Biochemist: The target is a helix-turn-helix transcriptional regulator from Actinomycetes: MIDGSCQTFVSDCQVRAAAELINHAWDPVVLSALRLGPTRRKELLMRIAGVSDKVLTQALQRLQARGLVVKVSSTDQASGRAGVVYQLSMLGESFANGPLAQLAQWAADNQDELVGPSATS

The starting nanobody, numbered sequentially along its chain, is: QVQLVESGGGLVQPGGRLRLSCAASGFTEPISYVQWYRQSPGTERELVAAINLNYDTTDYGDSVKGRFTISRDNAKTTVYLEMNSLKPEDTATYYCSAVDKRTLYWGRGTQVTVSS

Structural biologist: All the structures and outcomes here come from computation, not from experiment.

Biochemist: In the first step, where does the binder's Tyr33Leu variant stand relative to the starting design, our reference?

Structural biologist: Far behind in predicted binding. Tyr33, in CDR1, rests against the target's Leu36, Gly37, Pro38 and Glu93, and hydrogen bonds to that glutamate. The variant cannot be placed reliably on the target, so its contacts are unknown. Leucine has no polar group to offer Glu93, which may be the trouble.

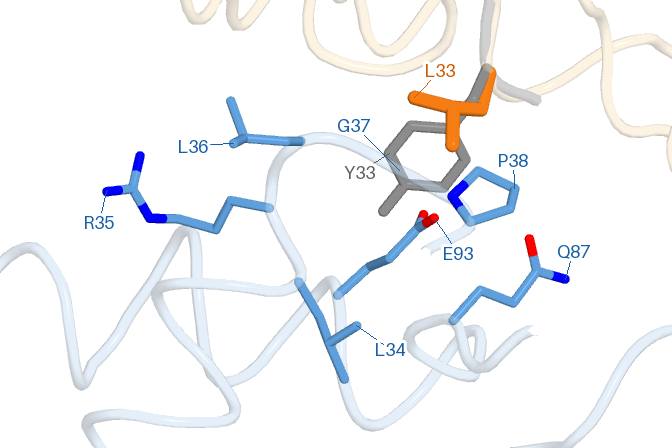
Tyr33Leu is laid onto the earlier pose near target Leu36, Gly37, Pro38 and Glu93, with the old side chain gray, the new one orange and target residues blue. Dashes in these pictures mark polar contacts in a single prediction; the text goes by what most predictions agree on, which may be fewer bonds.

Biochemist: How would you classify the effect of Leu104Ser on affinity: enhancing, neutral or detrimental?

Structural biologist: Strongly detrimental, by prediction. Leu104, in CDR3, nestles against the target's Pro38, Ser74 and Val85, while its backbone hydrogen bonds to that of Ser73. With serine, no trustworthy complex emerges. A small polar side chain probably cannot cover the nonpolar proline and valine.

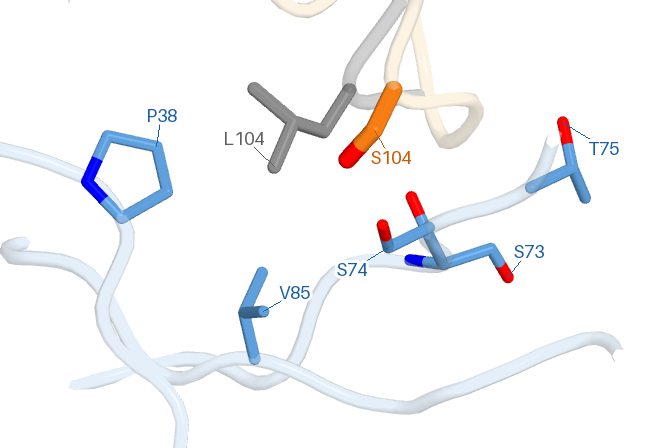
Leu104Ser is overlaid on the earlier pose beside target Pro38, Ser73, Ser74 and Val85.

Biochemist: Is the Leu104Ala version a better binder than the reference?

Structural biologist: No, it is predicted to be poorer. Alanine loses leucine's packing and the backbone bond to target Ser73, and only grazes Ser74, Thr75 and Asp76. Being nonpolar seems insufficient without the reach to meet Pro38 and Val85.

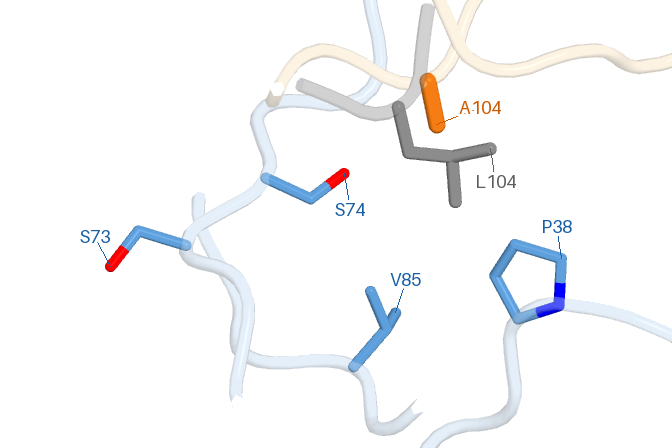
Leu104Ala is shown with target Pro38, Ser73, Ser74 and Val85.

Biochemist: Would Leu104Asn make the binder better?

Structural biologist: Probably not; the prediction is worse, so leucine stays. Asn104 makes its backbone bond with target Thr75 instead of Ser73, and the old packing is gone. The binder's Leu47 and Tyr105 gain contacts with target Arg47 and Gln77, respectively, but its Trp106 loses a hydrogen bond to Ser74. Asparagine is close to leucine in size, which suggests that nonpolar character matters too.

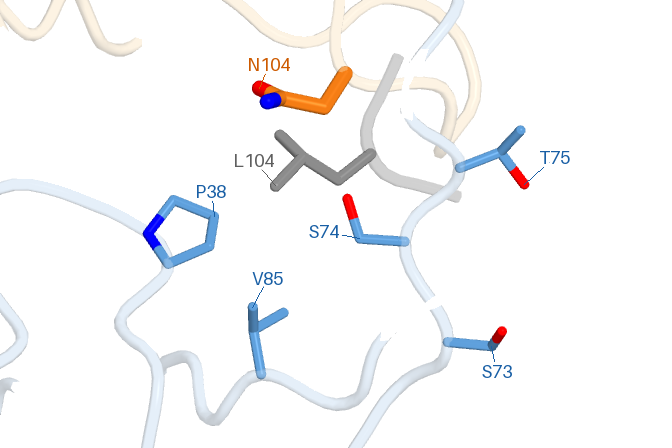
Leu104Asn appears beside target Pro38, Ser73, Thr75 and Val85.

Biochemist: Where does Asn52Gln stand against the reference?

Structural biologist: About level in predicted binding, so it is not kept. Asn52, in CDR2, only brushes the target's Glu93 and Asn97, whereas the longer glutamine hydrogen bonds to Glu93. The cost of shedding water and ordering a flexible side chain may offset that bond.

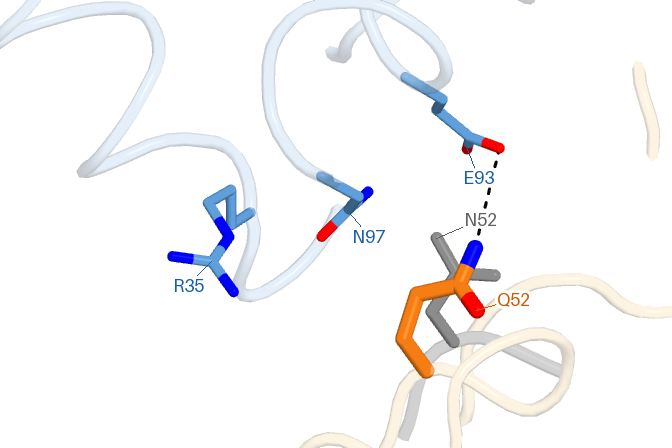
Asn52Gln is shown near target Arg35, Glu93 and Asn97.

Biochemist: Is Arg102Asn enhancing, neutral or detrimental for affinity?

Structural biologist: Enhancing, as computed, and it becomes the reference. Both residues at this CDR3 position hydrogen bond to target Ser73, backbone to backbone. The new contact is nearby, where the binder's Val99 settles against target Val72. The shorter side chain may let the loop sit more snugly, though its own contacts do not explain the gain.

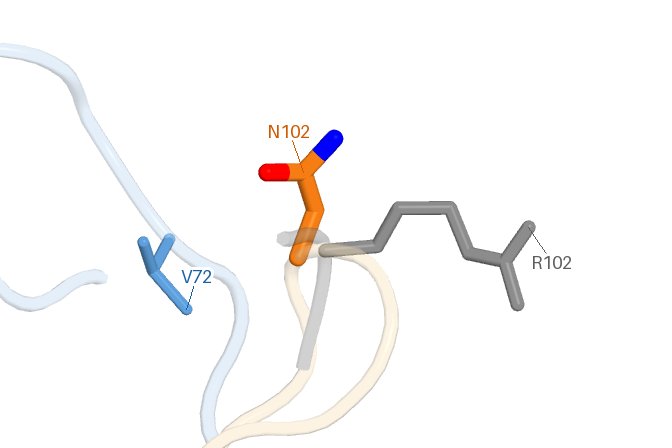
Arg102Asn is shown beside target Val72.

Biochemist: Does Tyr33Gln give a better binder than this new reference?

Structural biologist: No, the modelled binding is poorer. Glutamine keeps contact with target Gly37 and hydrogen bonds to the backbone of Arg35, but gives up tyrosine's wider packing and its bond to Glu93. The backbone of the binder's Leu104 also loses the hydrogen bonding it has with target Thr75 in this reference. As with leucine at position 33, the lack of a bond to Glu93 is a plausible cause.

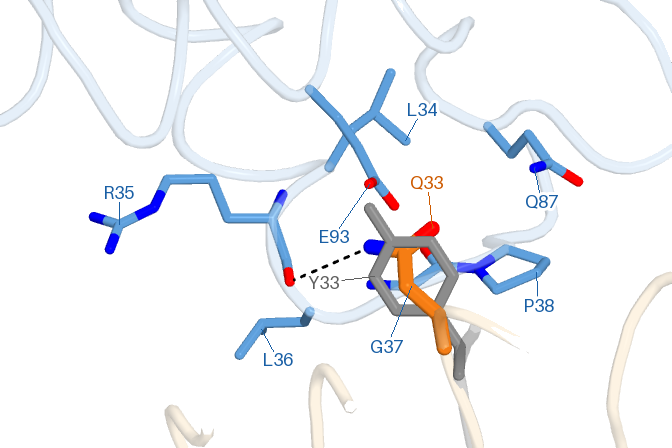
Tyr33Gln appears among target Arg35, Leu36, Gly37, Pro38 and Glu93.

Biochemist: Would Thr57Tyr improve the binder?

Structural biologist: Probably, yes; predicted binding improves, and it joins Arg102Asn in the reference. Thr57, in CDR2, hardly reaches target Asn97, while tyrosine lies against Arg35 and Leu36. An aromatic ring suits both arginine's long side chain and leucine's nonpolar surface. That added packing apparently outweighs a lost hydrogen bond between the binder's Leu104 backbone and target Thr75.

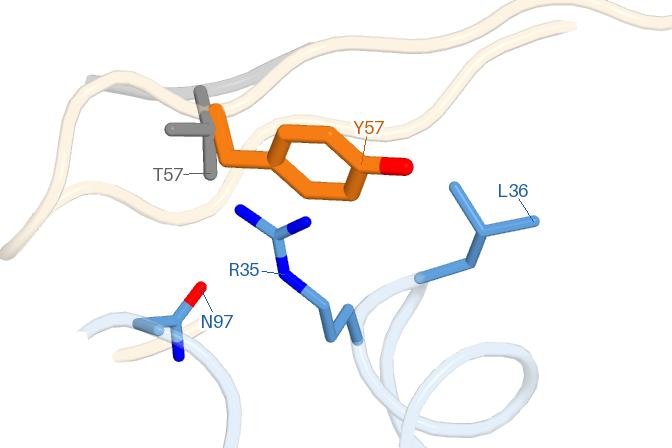
Thr57Tyr is shown with target Arg35, Leu36 and Asn97.

Biochemist: How does Asn52Arg compare with the reference in binding the target?

Structural biologist: It is predicted to fall far behind. In the current reference, Asn52 hydrogen bonds to target Glu93. Arginine presses against that glutamate and forms a salt bridge, but the binder's Tyr55 loses its own contact with Glu93. I infer that arginine's bulk disturbs a spot where asparagine and glutamine fit, despite the matching charges.

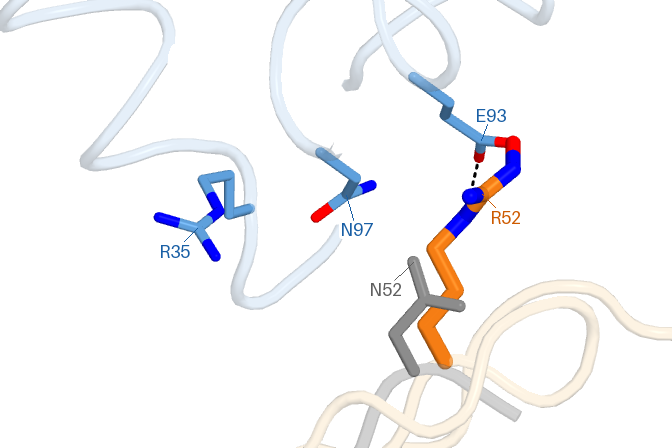
Asn52Arg is shown beside target Arg35, Glu93 and Asn97.

Biochemist: How would you classify the effect of Thr103Arg?

Structural biologist: Neutral for predicted affinity. Thr103, in CDR3, only skims the target's Val72 and Ser73. Arginine does likewise and also brushes Thr75. The backbone of the binder's Asn102 gains a hydrogen bond to Ser73, with no evident benefit.

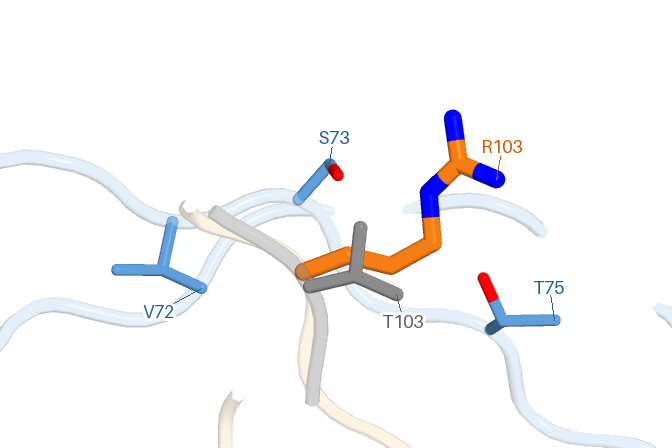
Thr103Arg appears near target Val72, Ser73 and Thr75.

Biochemist: Is the Thr103Val version a better binder?

Structural biologist: No, the prediction puts it on par with the reference. Valine has nearly threonine's shape and makes the same faint contact with target Val72 and Ser73, so the hydroxyl appears dispensable.

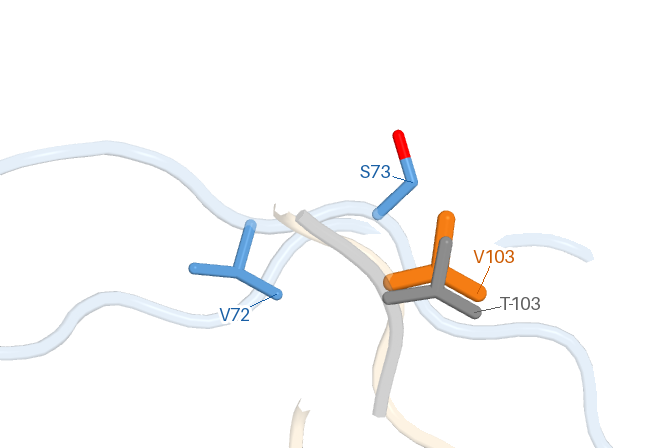
Thr103Val is shown with target Val72 and Ser73.

Biochemist: Would Thr103Leu make it better?

Structural biologist: Probably not; computed binding looks unchanged, and threonine stays. Leucine turns a glancing contact with target Ser73 into real packing, but a small polar serine presumably offers little nonpolar surface to bury.

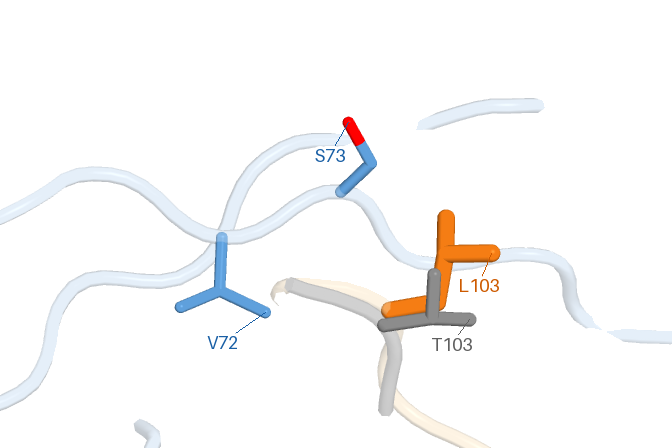
Thr103Leu sits beside target Val72 and Ser73.

Biochemist: Where does Leu104Ser stand when it is made on the current reference?

Structural biologist: Far behind again in predicted binding. This time there is a pose to inspect: leucine's packing and its bond to target Ser73 give way to backbone bonds with Thr75 and Gln77. The binder's Val99 comes off target Val72, and its Asn102 loses the backbone bond to Ser73. This suggests that leucine holds CDR3 in register along the target's strand.

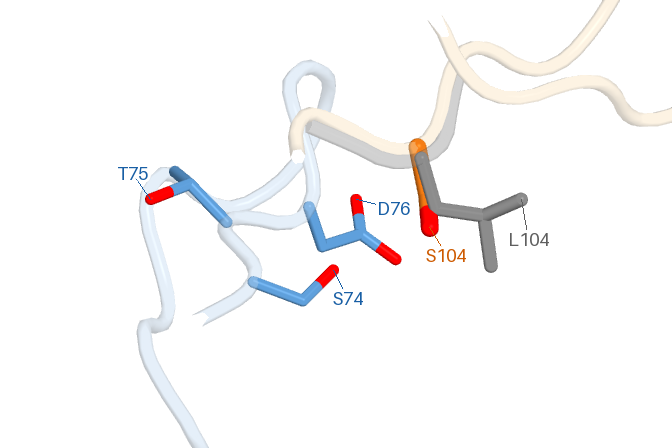
Leu104Ser is shown near target Ser74, Thr75 and Asp76, with the old binder laid onto the new pose.

Biochemist: Is the Tyr33Asn substitution enhancing, neutral or detrimental?

Structural biologist: Enhancing for predicted affinity, and it is carried into the reference. Asparagine still lies against target Gly37 and Pro38 and hydrogen bonds to Glu93. The ring's packing against Leu36 and Glu93 goes, as does the contact of the binder's Tyr57 with Leu36. Tyrosine and asparagine both bond to Glu93, whereas glutamine does not and leucine's side chain cannot, so that bond seems more important than bulk. The contacts do not show why asparagine beats tyrosine.

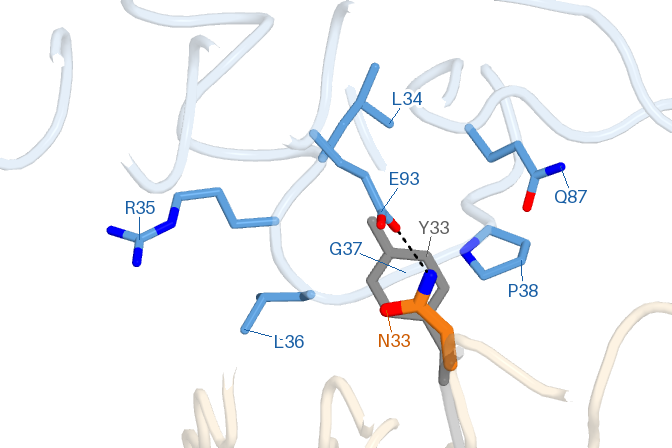
Tyr33Asn appears among target Leu36, Gly37, Pro38 and Glu93.

Biochemist: Does the Tyr55Asp version bind better than that reference?

Structural biologist: No, it is expected to bind less well. Tyr55, in CDR2, leans on the target's Glu93 and Asn97, while aspartate forms a salt bridge with Arg35 instead. The neighbours rearrange: binder Ser32 bonds to target Glu93, binder Asn33 meets Leu36, and binder Asn52 bonds to the Arg35 backbone. Meanwhile, Asn33 loses its bond to Glu93, binder Tyr37 its packing against Glu43, and binder Glu44 its salt bridge with Lys42. A negative charge near Glu93 may shift the binder at a cost the new contacts cannot repay.

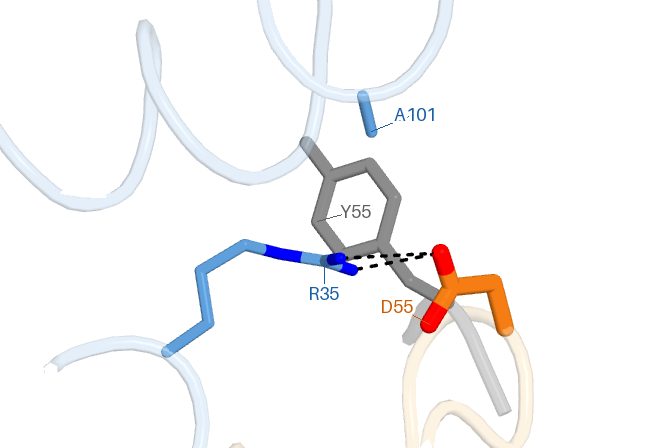
Tyr55Asp is shown with target Arg35 and Ala101, with the old binder superimposed on the new pose.

Biochemist: Would Gln35Tyr make the binder better?

Structural biologist: Probably not; the prediction is far worse. The binder's Gln35, in CDR1, hydrogen bonds to the backbone of target Leu36 and Pro38 and fits against Gly37 and Pro38. Tyrosine yields no dependable placement. Its rigid ring is likely too large here and cannot reproduce an amide's bonding pattern.

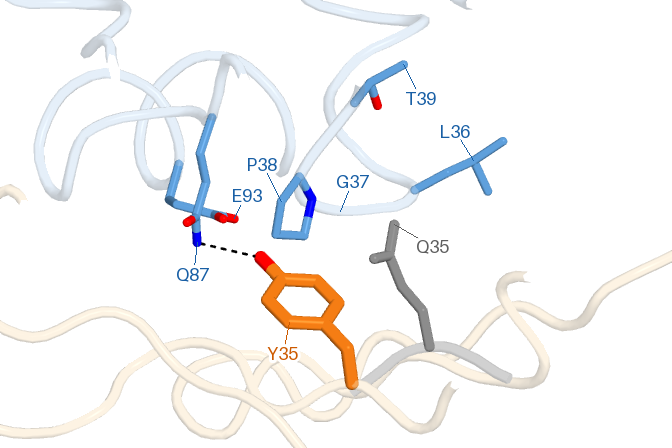
Gln35Tyr is shown near target Leu36, Gly37, Pro38 and Thr39.

Biochemist: And where does Gln35Leu stand relative to the reference?

Structural biologist: Far behind in modelled binding. Leucine still touches target Pro38 but cannot make glutamine's bonds to the loop backbone. The binder's Asn33 also loses its bond to target Glu93, and its Leu47 comes away from Leu36. With both replacements faring so badly, the amide's ability to donate and accept hydrogen bonds looks central.

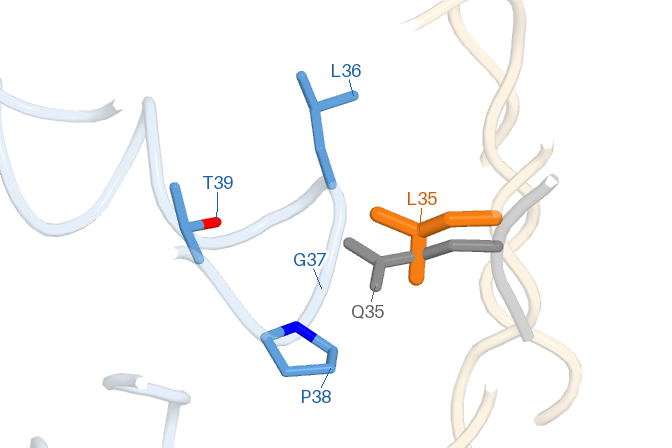
Gln35Leu appears beside target Leu36, Gly37, Pro38 and Thr39.

Biochemist: Which design comes out best across these steps?

Structural biologist: The Tyr33Asn/Thr57Tyr/Arg102Asn nanobody, which has a confidently modelled interface and is predicted to bind far better than the start. Its sequence is: QVQLVESGGGLVQPGGRLRLSCAASGFTEPISNVQWYRQSPGTERELVAAINLNYDYTDYGDSVKGRFTISRDNAKTTVYLEMNSLKPEDTATYYCSAVDKNTLYWGRGTQVTVSS

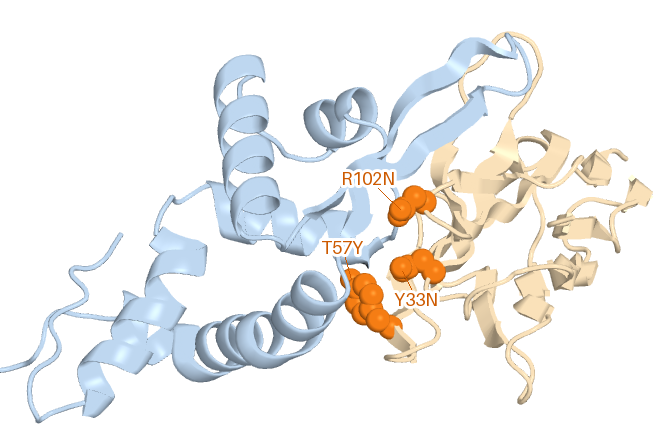
The whole final complex has the target in pale blue, the binder in pale orange and the Tyr33Asn/Thr57Tyr/Arg102Asn side chains as orange spheres.

Biochemist: So what does this target want from a binder?

Structural biologist: The predictions favor a close fit around the target's Leu36, Gly37 and Pro38. On the binder, that means glutamine at 35 to bond with their backbone, and leucine at 104 to cover target Pro38 and Val85. The backbones of 102 and 104 pair with target Ser73, with asparagine preferred to arginine at 102.

They also favor a side chain at 33 that bonds to target Glu93, asparagine being the best tried, and an amide at 52. Tyrosines suit 55 and 57, the first against target Glu93 and Asn97, the second against Arg35. The framework's Tyr37, Glu44, Leu47 and Trp106 make contacts too, but no substitution tests them, and position 103 tolerates every replacement tried without benefit.

The predictions argue against small or polar residues at 104, leucine or tyrosine at 35, and leucine or glutamine at 33. They also disfavor arginine at 52 and aspartate at 55, where a new salt bridge comes at the expense of existing contacts.